The site on this target, an ABM domain-containing protein from Sordariomycetidae, poses a problem of mixed chemistry. Its helices and loops place tyrosine, leucine and proline side chains among charged groups and amides, so a binder has to cover nonpolar surface while leaving polar groups with a partner or access to water.

Target sequence: MHVFFSLAFVFTRIIATMARSNCTDETYYSVSTLNVLPQNVAKVAEFFTRVSEETLKNEPAAQIYKWYKVAGKDQFVYIEQFASEADYRVHQNKSYVQGLYKEYLPYITEPFVFYPVDNTANRTVGGFERL

Starting design, a 94-residue minibinder: MSEEEREKREELKREVLELVERKKREGVNLSRVKEFIRLFDEALEIRDRIAGDDPDLRVDLFDDIVDILGGVLLEARKEAREATGEEGGEEEEE

Predicted complex (target, then binder):
Amino acid sequence: MHVFFSLAFVFTRIIATMARSNCTDETYYSVSTLNVLPQNVAKVAEFFTRVSEETLKNEPAAQIYKWYKVAGKDQFVYIEQFASEADYRVHQNKSYVQGLYKEYLPYITEPFVFYPVDNTANRTVGGFERL
Amino acid sequence: MSEEEREKREELKREVLELVERKKREGVNLSRVKEFIRLFDEALEIRDRIAGDDPDLRVDLFDDIVDILGGVLLEARKEAREATGEEGGEEEEE
């Protein structure tokens, strides 16, 4: 007789009890970069400050909405997390989001670069957020 | 992607490319910011007609416009730079 499979079942349950607030199999992650002309860095930062404020005010399903200027480059990094892909697509449809493209597209040096985050049901994502 | 969504995305792409070609035949300098914004507004009118109030289509077609017109802008800037032999930002003019 081989080893009882109850140990494998217990390990699965122990792993499943590690809770992370606001994360589910439906949680949607987005990572992107934007390169801009040097003279537009301050202007782009002002606009994403507004986008962040509008997102915080209007979109409770936006769980993480952070952006950073890359040191030594005319580049921004965007790190976003939404309760679901549908919530992310609602964000993409906001006038304060689409207005950014219309007003800044003439000054970018390339389109947004999206990193294809594993948003599948068995996703390979990890980390923590201190609450 | 549904067959209907695919057809509407192809319709958008066709109409936006036709708009771009018309602007070029009219002699519009698409490397100029004011002219590019006008082109973008006209493309959004096409998106609004094709997508109506379907929120998923409105987002998908917007992304298609950004992709197409971003490429058009970058190509127009490259052509303007090569024609003059200069490397300079294009500024909006009145």

All structures and all effects of mutations described here are computed predictions, not measurements. Each candidate is built from the best design so far, called the reference, and compared with it.

## Candidate 1: D63F, G71R

In this model, D63F and G71R together appear to leave the binder better at binding the target. Both lie in binder helix 3. Where D63 only grazes target Q92, F63 rests against target Q92 and Y101, and the pose shifts. An aromatic ring plausibly suits burial beside a tyrosine better than a carboxylate does. Position 71 has no steady target contact before or after, but the two effects cannot be separated. Both mutations enter the reference.

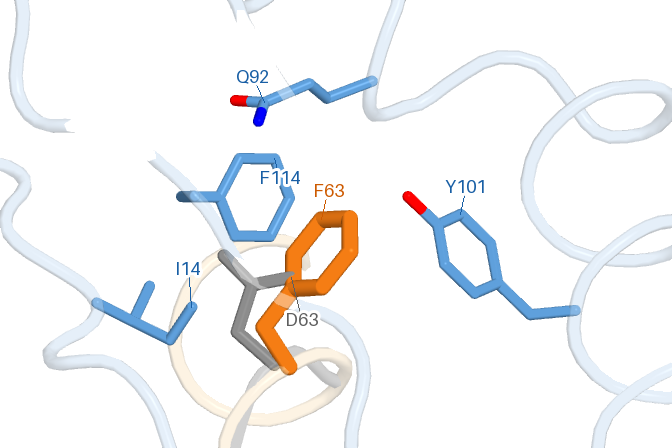
D63F near target I14, Q92, Y101 and F114, with the old binder laid onto the new pose (old side chain gray, new one orange, target residues blue). The close-ups each come from a single predicted structure, whose polar contacts are dashed; a bond that most other predictions lack is treated as absent in the text.

## Candidate 2: V59T, E75V

The V59T/E75V variant is predicted to form a far looser complex than the reference. In binder helix 3, V59 touches target Q92 and N93, while T59 keeps only Q92. Position 75 makes no steady contact either way. The binder shifts, and its V33, F36 and R47 lose contact with target Y107, P106 and Q98, respectively. Trading a methyl for a hydroxyl may spoil a close fit, although E75V could contribute.

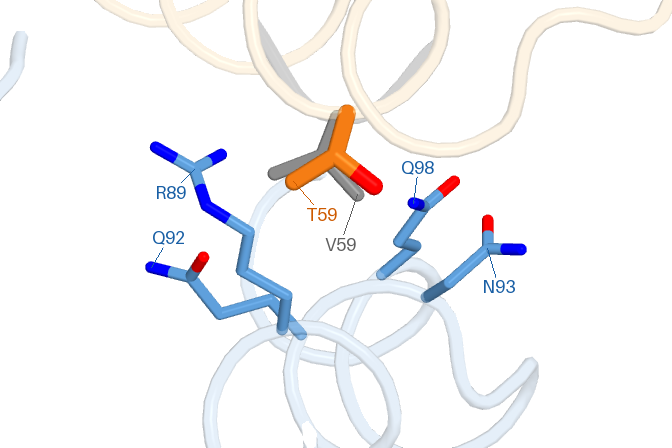
V59T beside target R89, Q92, N93 and Q98.

## Candidate 3: L74N

Once L74N is made, the modelled interaction is undermined. L74, in binder helix 3, lies along the target loop from I108 to P111, whereas asparagine merely brushes T109 and E110. Binder V33 also loses target Y107, and binder F36 and L73 lose target P106. The loop seems to offer nonpolar surface that leucine covers better than a small amide.

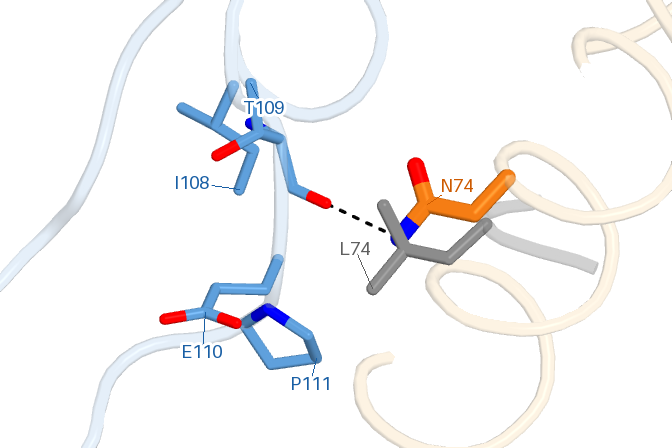
L74N with target I108, T109, E110 and P111.

## Candidate 4: V59L

As for V59L, the binder is expected to hold the target more loosely. Leucine keeps target Q92 and N93 and adds R89, and in the shifted pose binder P55 gains a backbone hydrogen bond to target N93. These gains do not explain the outcome. Perhaps the larger side chain moves helix 3 out of a better position.

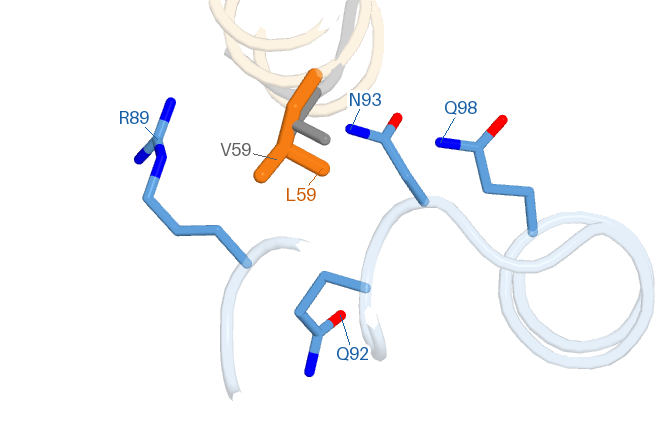
V59L among target R89, Q92, N93 and Q98.

## Candidate 5: V33L, E75Y

In this model, V33L with E75Y appears to make a worse binder. V33, in binder helix 2, meets target P106 and Y107, but L33 meets only P106. Position 75 again has no lasting contact. Binder R77 gains packing against target P106, while binder V66 loses target L105. The compact valine may fit better, though neither mutation is isolated.

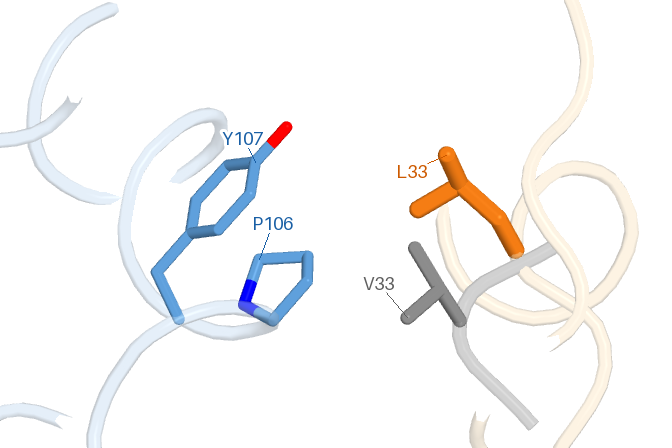
V33L next to target P106 and Y107.

## Candidate 6: R71D

The computed complex with the R71D variant is less tight than the reference. Binder R71 has no steady partner, whereas D71 touches and hydrogen-bonds to target H2 in a shifted pose. That new contact leaves the loss unexplained, although the charge reversal may draw helix 3 into a poorer placement.

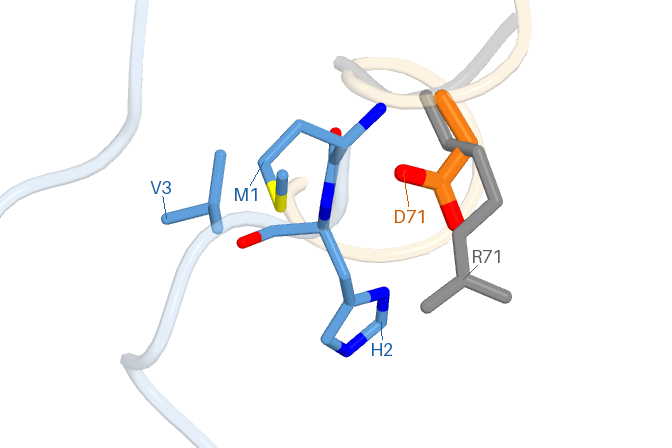
R71D near target M1, H2 and V3, with the old binder laid onto the new pose.

## Candidate 7: F63W, L74K

Once F63W and L74K are made, the predicted interaction is severely undermined. In the reference, binder F63 sits against target Q92 and Y101, and binder L74 covers the target's I108 to P111 loop. The variant cannot be placed reliably, so its contacts are unknown. Tryptophan may be too bulky, lysine may be costly to bury, or both.

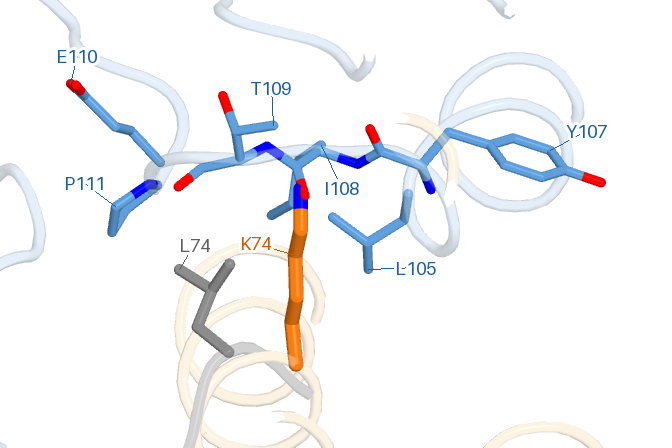
L74K with target L105, Y107, I108, T109, E110 and P111, the variant laid onto the earlier design's pose.

## Candidate 8: F63L

For F63L, the prediction is looser binding. Leucine keeps target Y101 but gives up Q92, the pose shifts, and binder V33 loses target Y107. This single mutation suggests that hydrophobicity alone is not enough at binder position 63, where the broad phenyl ring spans both target neighbors.

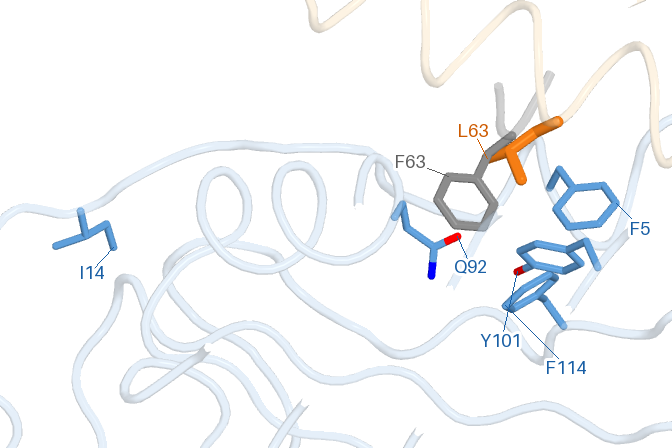
F63L among target F5, I14, Q92, Y101 and F114.

## Candidate 9: V59A, L74Y

In this model, V59A and L74Y appear to leave the binder far worse at binding. Binder A59 hardly reaches target Q92 and N93, and binder Y74 retains only T109 of the target loop. As the pose moves, binder P55 gains a backbone hydrogen bond to target N93, but binder V33, F36 and R47 lose target Y107, P106 and Q98, respectively. One side chain may be too small and the other too large.

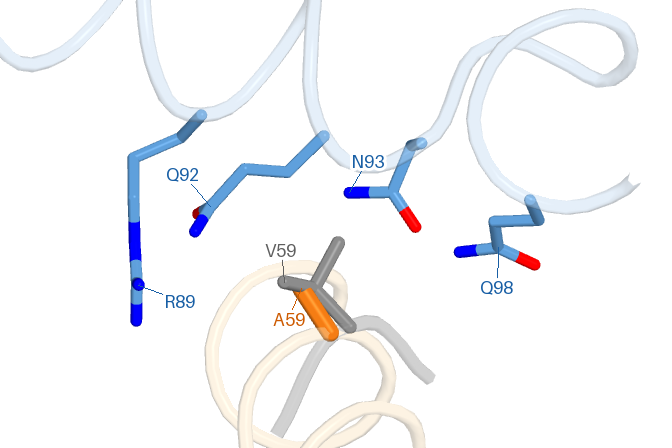
V59A facing target R89, Q92, N93 and Q98.

## Candidate 10: D56I, R77T

The D56I/R77T variant is predicted to bind far less tightly than the reference. Binder D56 makes a salt bridge and a backbone hydrogen bond with target R89, while binder R77 hydrogen-bonds to the backbone of target P106 and I108. Neither replacement keeps a steady contact. The binder shifts, parting its V33 from target Y107 and its F36 from target P106. Helix 3 probably relies on one or both of these polar anchors.

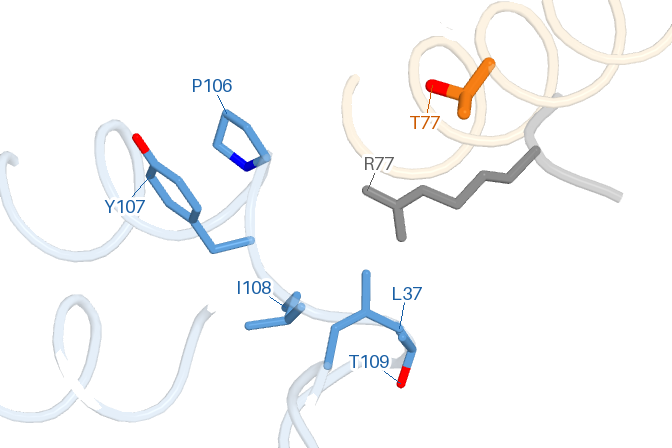
R77T near target L37, P106, Y107, I108 and T109.

## Candidate 11: V59Q, D67V

With V59Q and D67V in place, the computed interaction is greatly weakened. In the reference, binder V59 contacts target Q92 and N93, while D67, further along binder helix 3, has no steady partner. No trustworthy pose emerges for the variant. A long, polar glutamine may fit poorly in place of valine, but losing the charge at 67 could also matter.

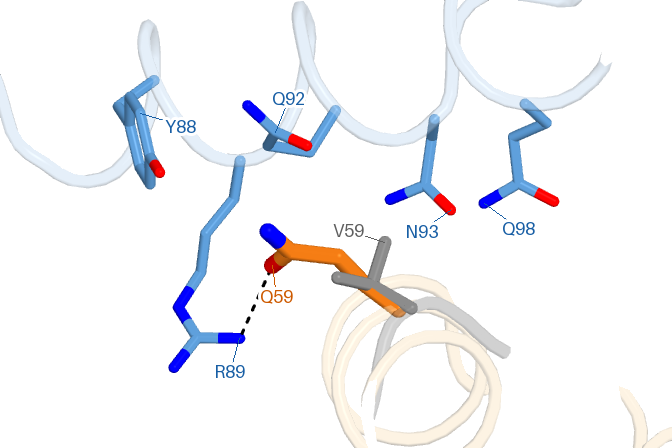
V59Q with target Y88, R89, Q92, N93 and Q98.

## Candidate 12: L73N

As for L73N, the binder is predicted to hold the target far more tightly. L73, in binder helix 3, presses against target P106, whereas N73 only skims target L105 and P106. Reduced contact does not account for so large a gain. Possibly the smaller, polar side chain relieves crowding at the end of the target helix. L73N joins the reference.

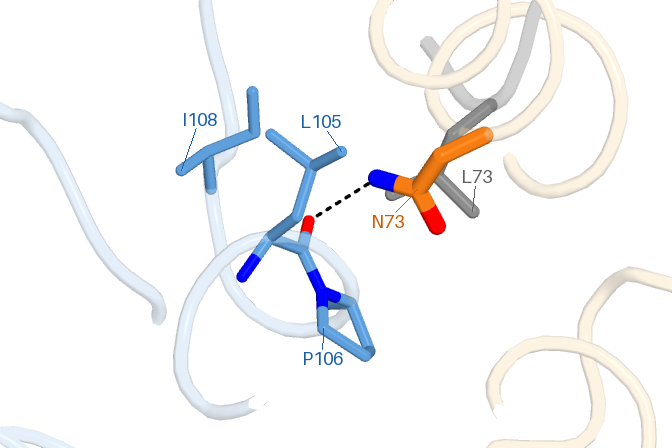
L73N beside target L105, P106 and I108.

## Candidate 13: I37Q, E91P

In this model, I37Q with E91P appears to improve binding. In binder helix 2, Q37 keeps isoleucine's contact with target K102 and adds a hydrogen bond to its backbone. In the binder's terminal loop, P91 settles against target L37 and Y107, where E91 has no steady contact. Nearby, binder E90 meets target Q39, and binder E93 forms a salt bridge with target K43 and a hydrogen bond with target Y107, though binder V66 loses target F112. The added amide, a loop stiffened by proline, or both may be responsible. Both mutations are carried forward.

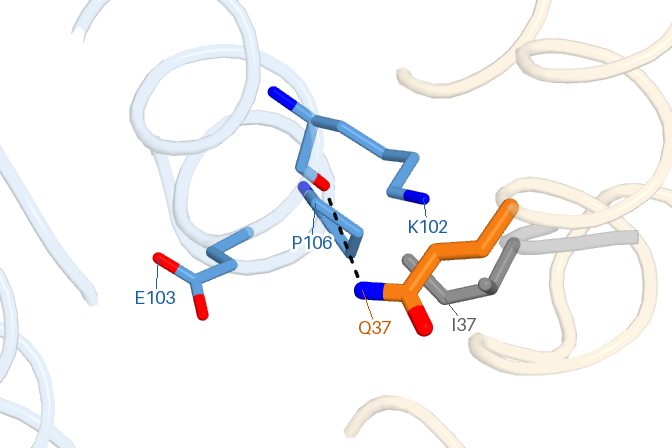
I37Q alongside target K102, E103 and P106.

## Candidate 14: F40E, D60M

The modelled complex with the F40E/D60M variant is far looser than the reference. F40, in binder helix 2, ordinarily leans on target K102, and binder D60 forms a salt bridge with target R89. The variant has no dependable pose. Glutamate is probably a poor cover for lysine's hydrocarbon stem, and methionine cannot pair charges with arginine, so either could be at fault.

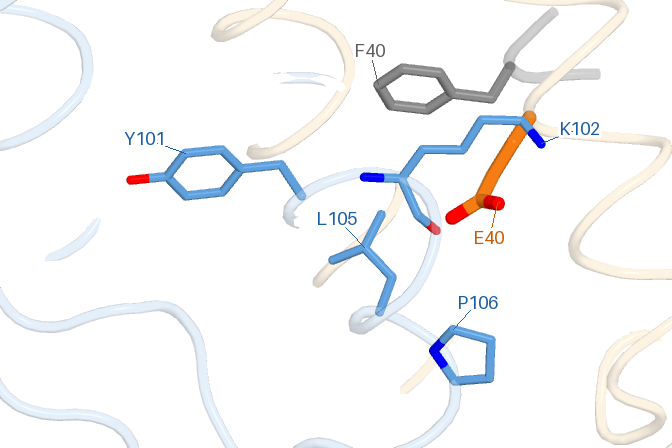
F40E near target Y101, K102, L105 and P106.

## Candidate 15: F36I

Once F36I is made, the predicted interaction stays about as strong as in the reference. F36, in binder helix 2, touches target L105 and P106, while I36 touches only P106. Binder Q37 picks up target P106 and binder N73 packs against target L105, while binder R77 loses its packing with target P106. Neighbors appear to compensate for the missing ring. The reference keeps F36.

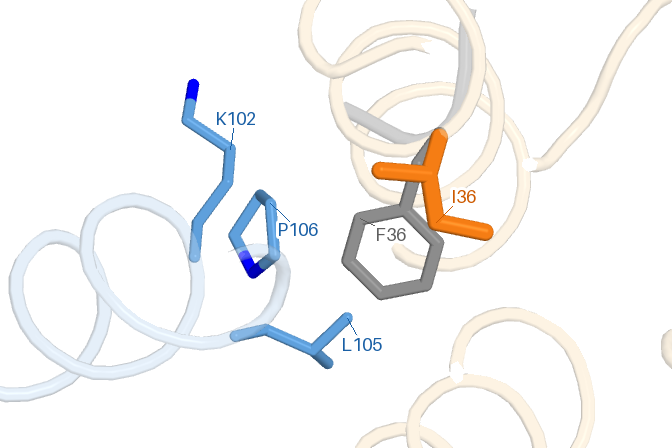
F36I with target K102, L105 and P106.

## Candidate 16: F40E, R77Y

For F40E with R77Y, the prediction is far looser binding. The pair removes the binder's ring against target K102 and its arginine, which touches target P106 and hydrogen-bonds to the backbone of target L105, P106 and I108. The variant's placement is too uncertain to assign contacts. Tyrosine is unlikely to reproduce arginine's spread of hydrogen-bond donors, but F40E, shared with candidate 14, might be enough to cause the loss.

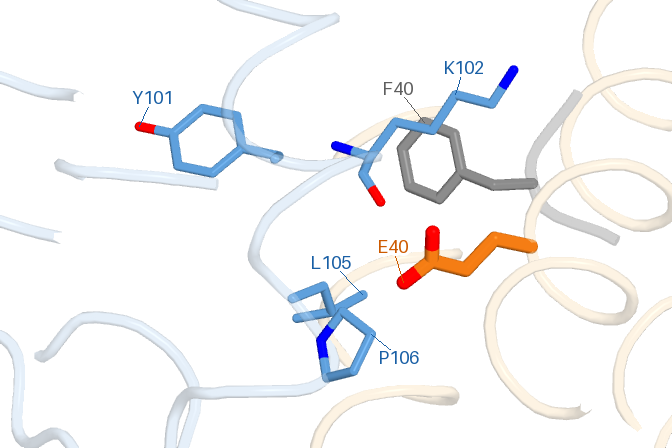
F40E beside target Y101, K102, L105 and P106.

## What the predictions favor

The best design is candidate 13, which carries I37Q, D63F, G71R, L73N and E91P. It has a confidently modelled interface and is predicted to bind far better than the starting design.

Final sequence: MSEEEREKREELKREVLELVERKKREGVNLSRVKEFQRLFDEALEIRDRIAGDDPDLRVDLFFDIVDILGRVNLEARKEAREATGEEGGEPEEE

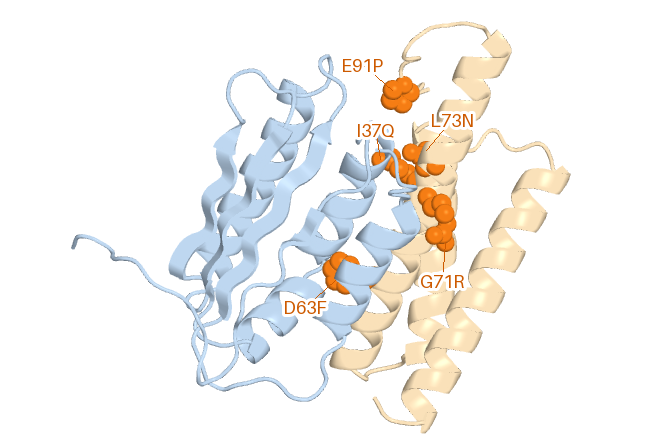
The whole final complex, with the target pale blue, the binder pale orange and side chains that differ from the start as orange spheres.

The predictions favor closely fitted nonpolar side chains along binder helix 3: valine at 59 against target Q92 and N93, phenylalanine at 63 across target Q92 and Y101, and leucine at 74 along the target's I108 to E110 loop. A single mutation supports each preference. Binder F62 and V66 also cover target Y101, but are untested.

Charged binder residues flank this packing, with D56 and D60 pairing with target R89, and R77 bonding to the target backbone around P106. On binder helix 2, V33 covers target P106 and Y107, while Q37, F40 and the untested D41 surround target K102. Binder P91 and E93 extend the interface around target Y107. Evidence for these positions comes only from contacts and paired mutations, so it is less certain.

The predictions also favor asparagine over leucine at binder position 73 and arginine over aspartate at 71, and they tolerate isoleucine at 36. They argue against resizing binder residues 59, 63 and 74, making 40, 59 or 74 polar, and removing the charged anchors. Extra contacts alone are a poor guide here, since they can accompany a shifted pose and weaker predicted binding.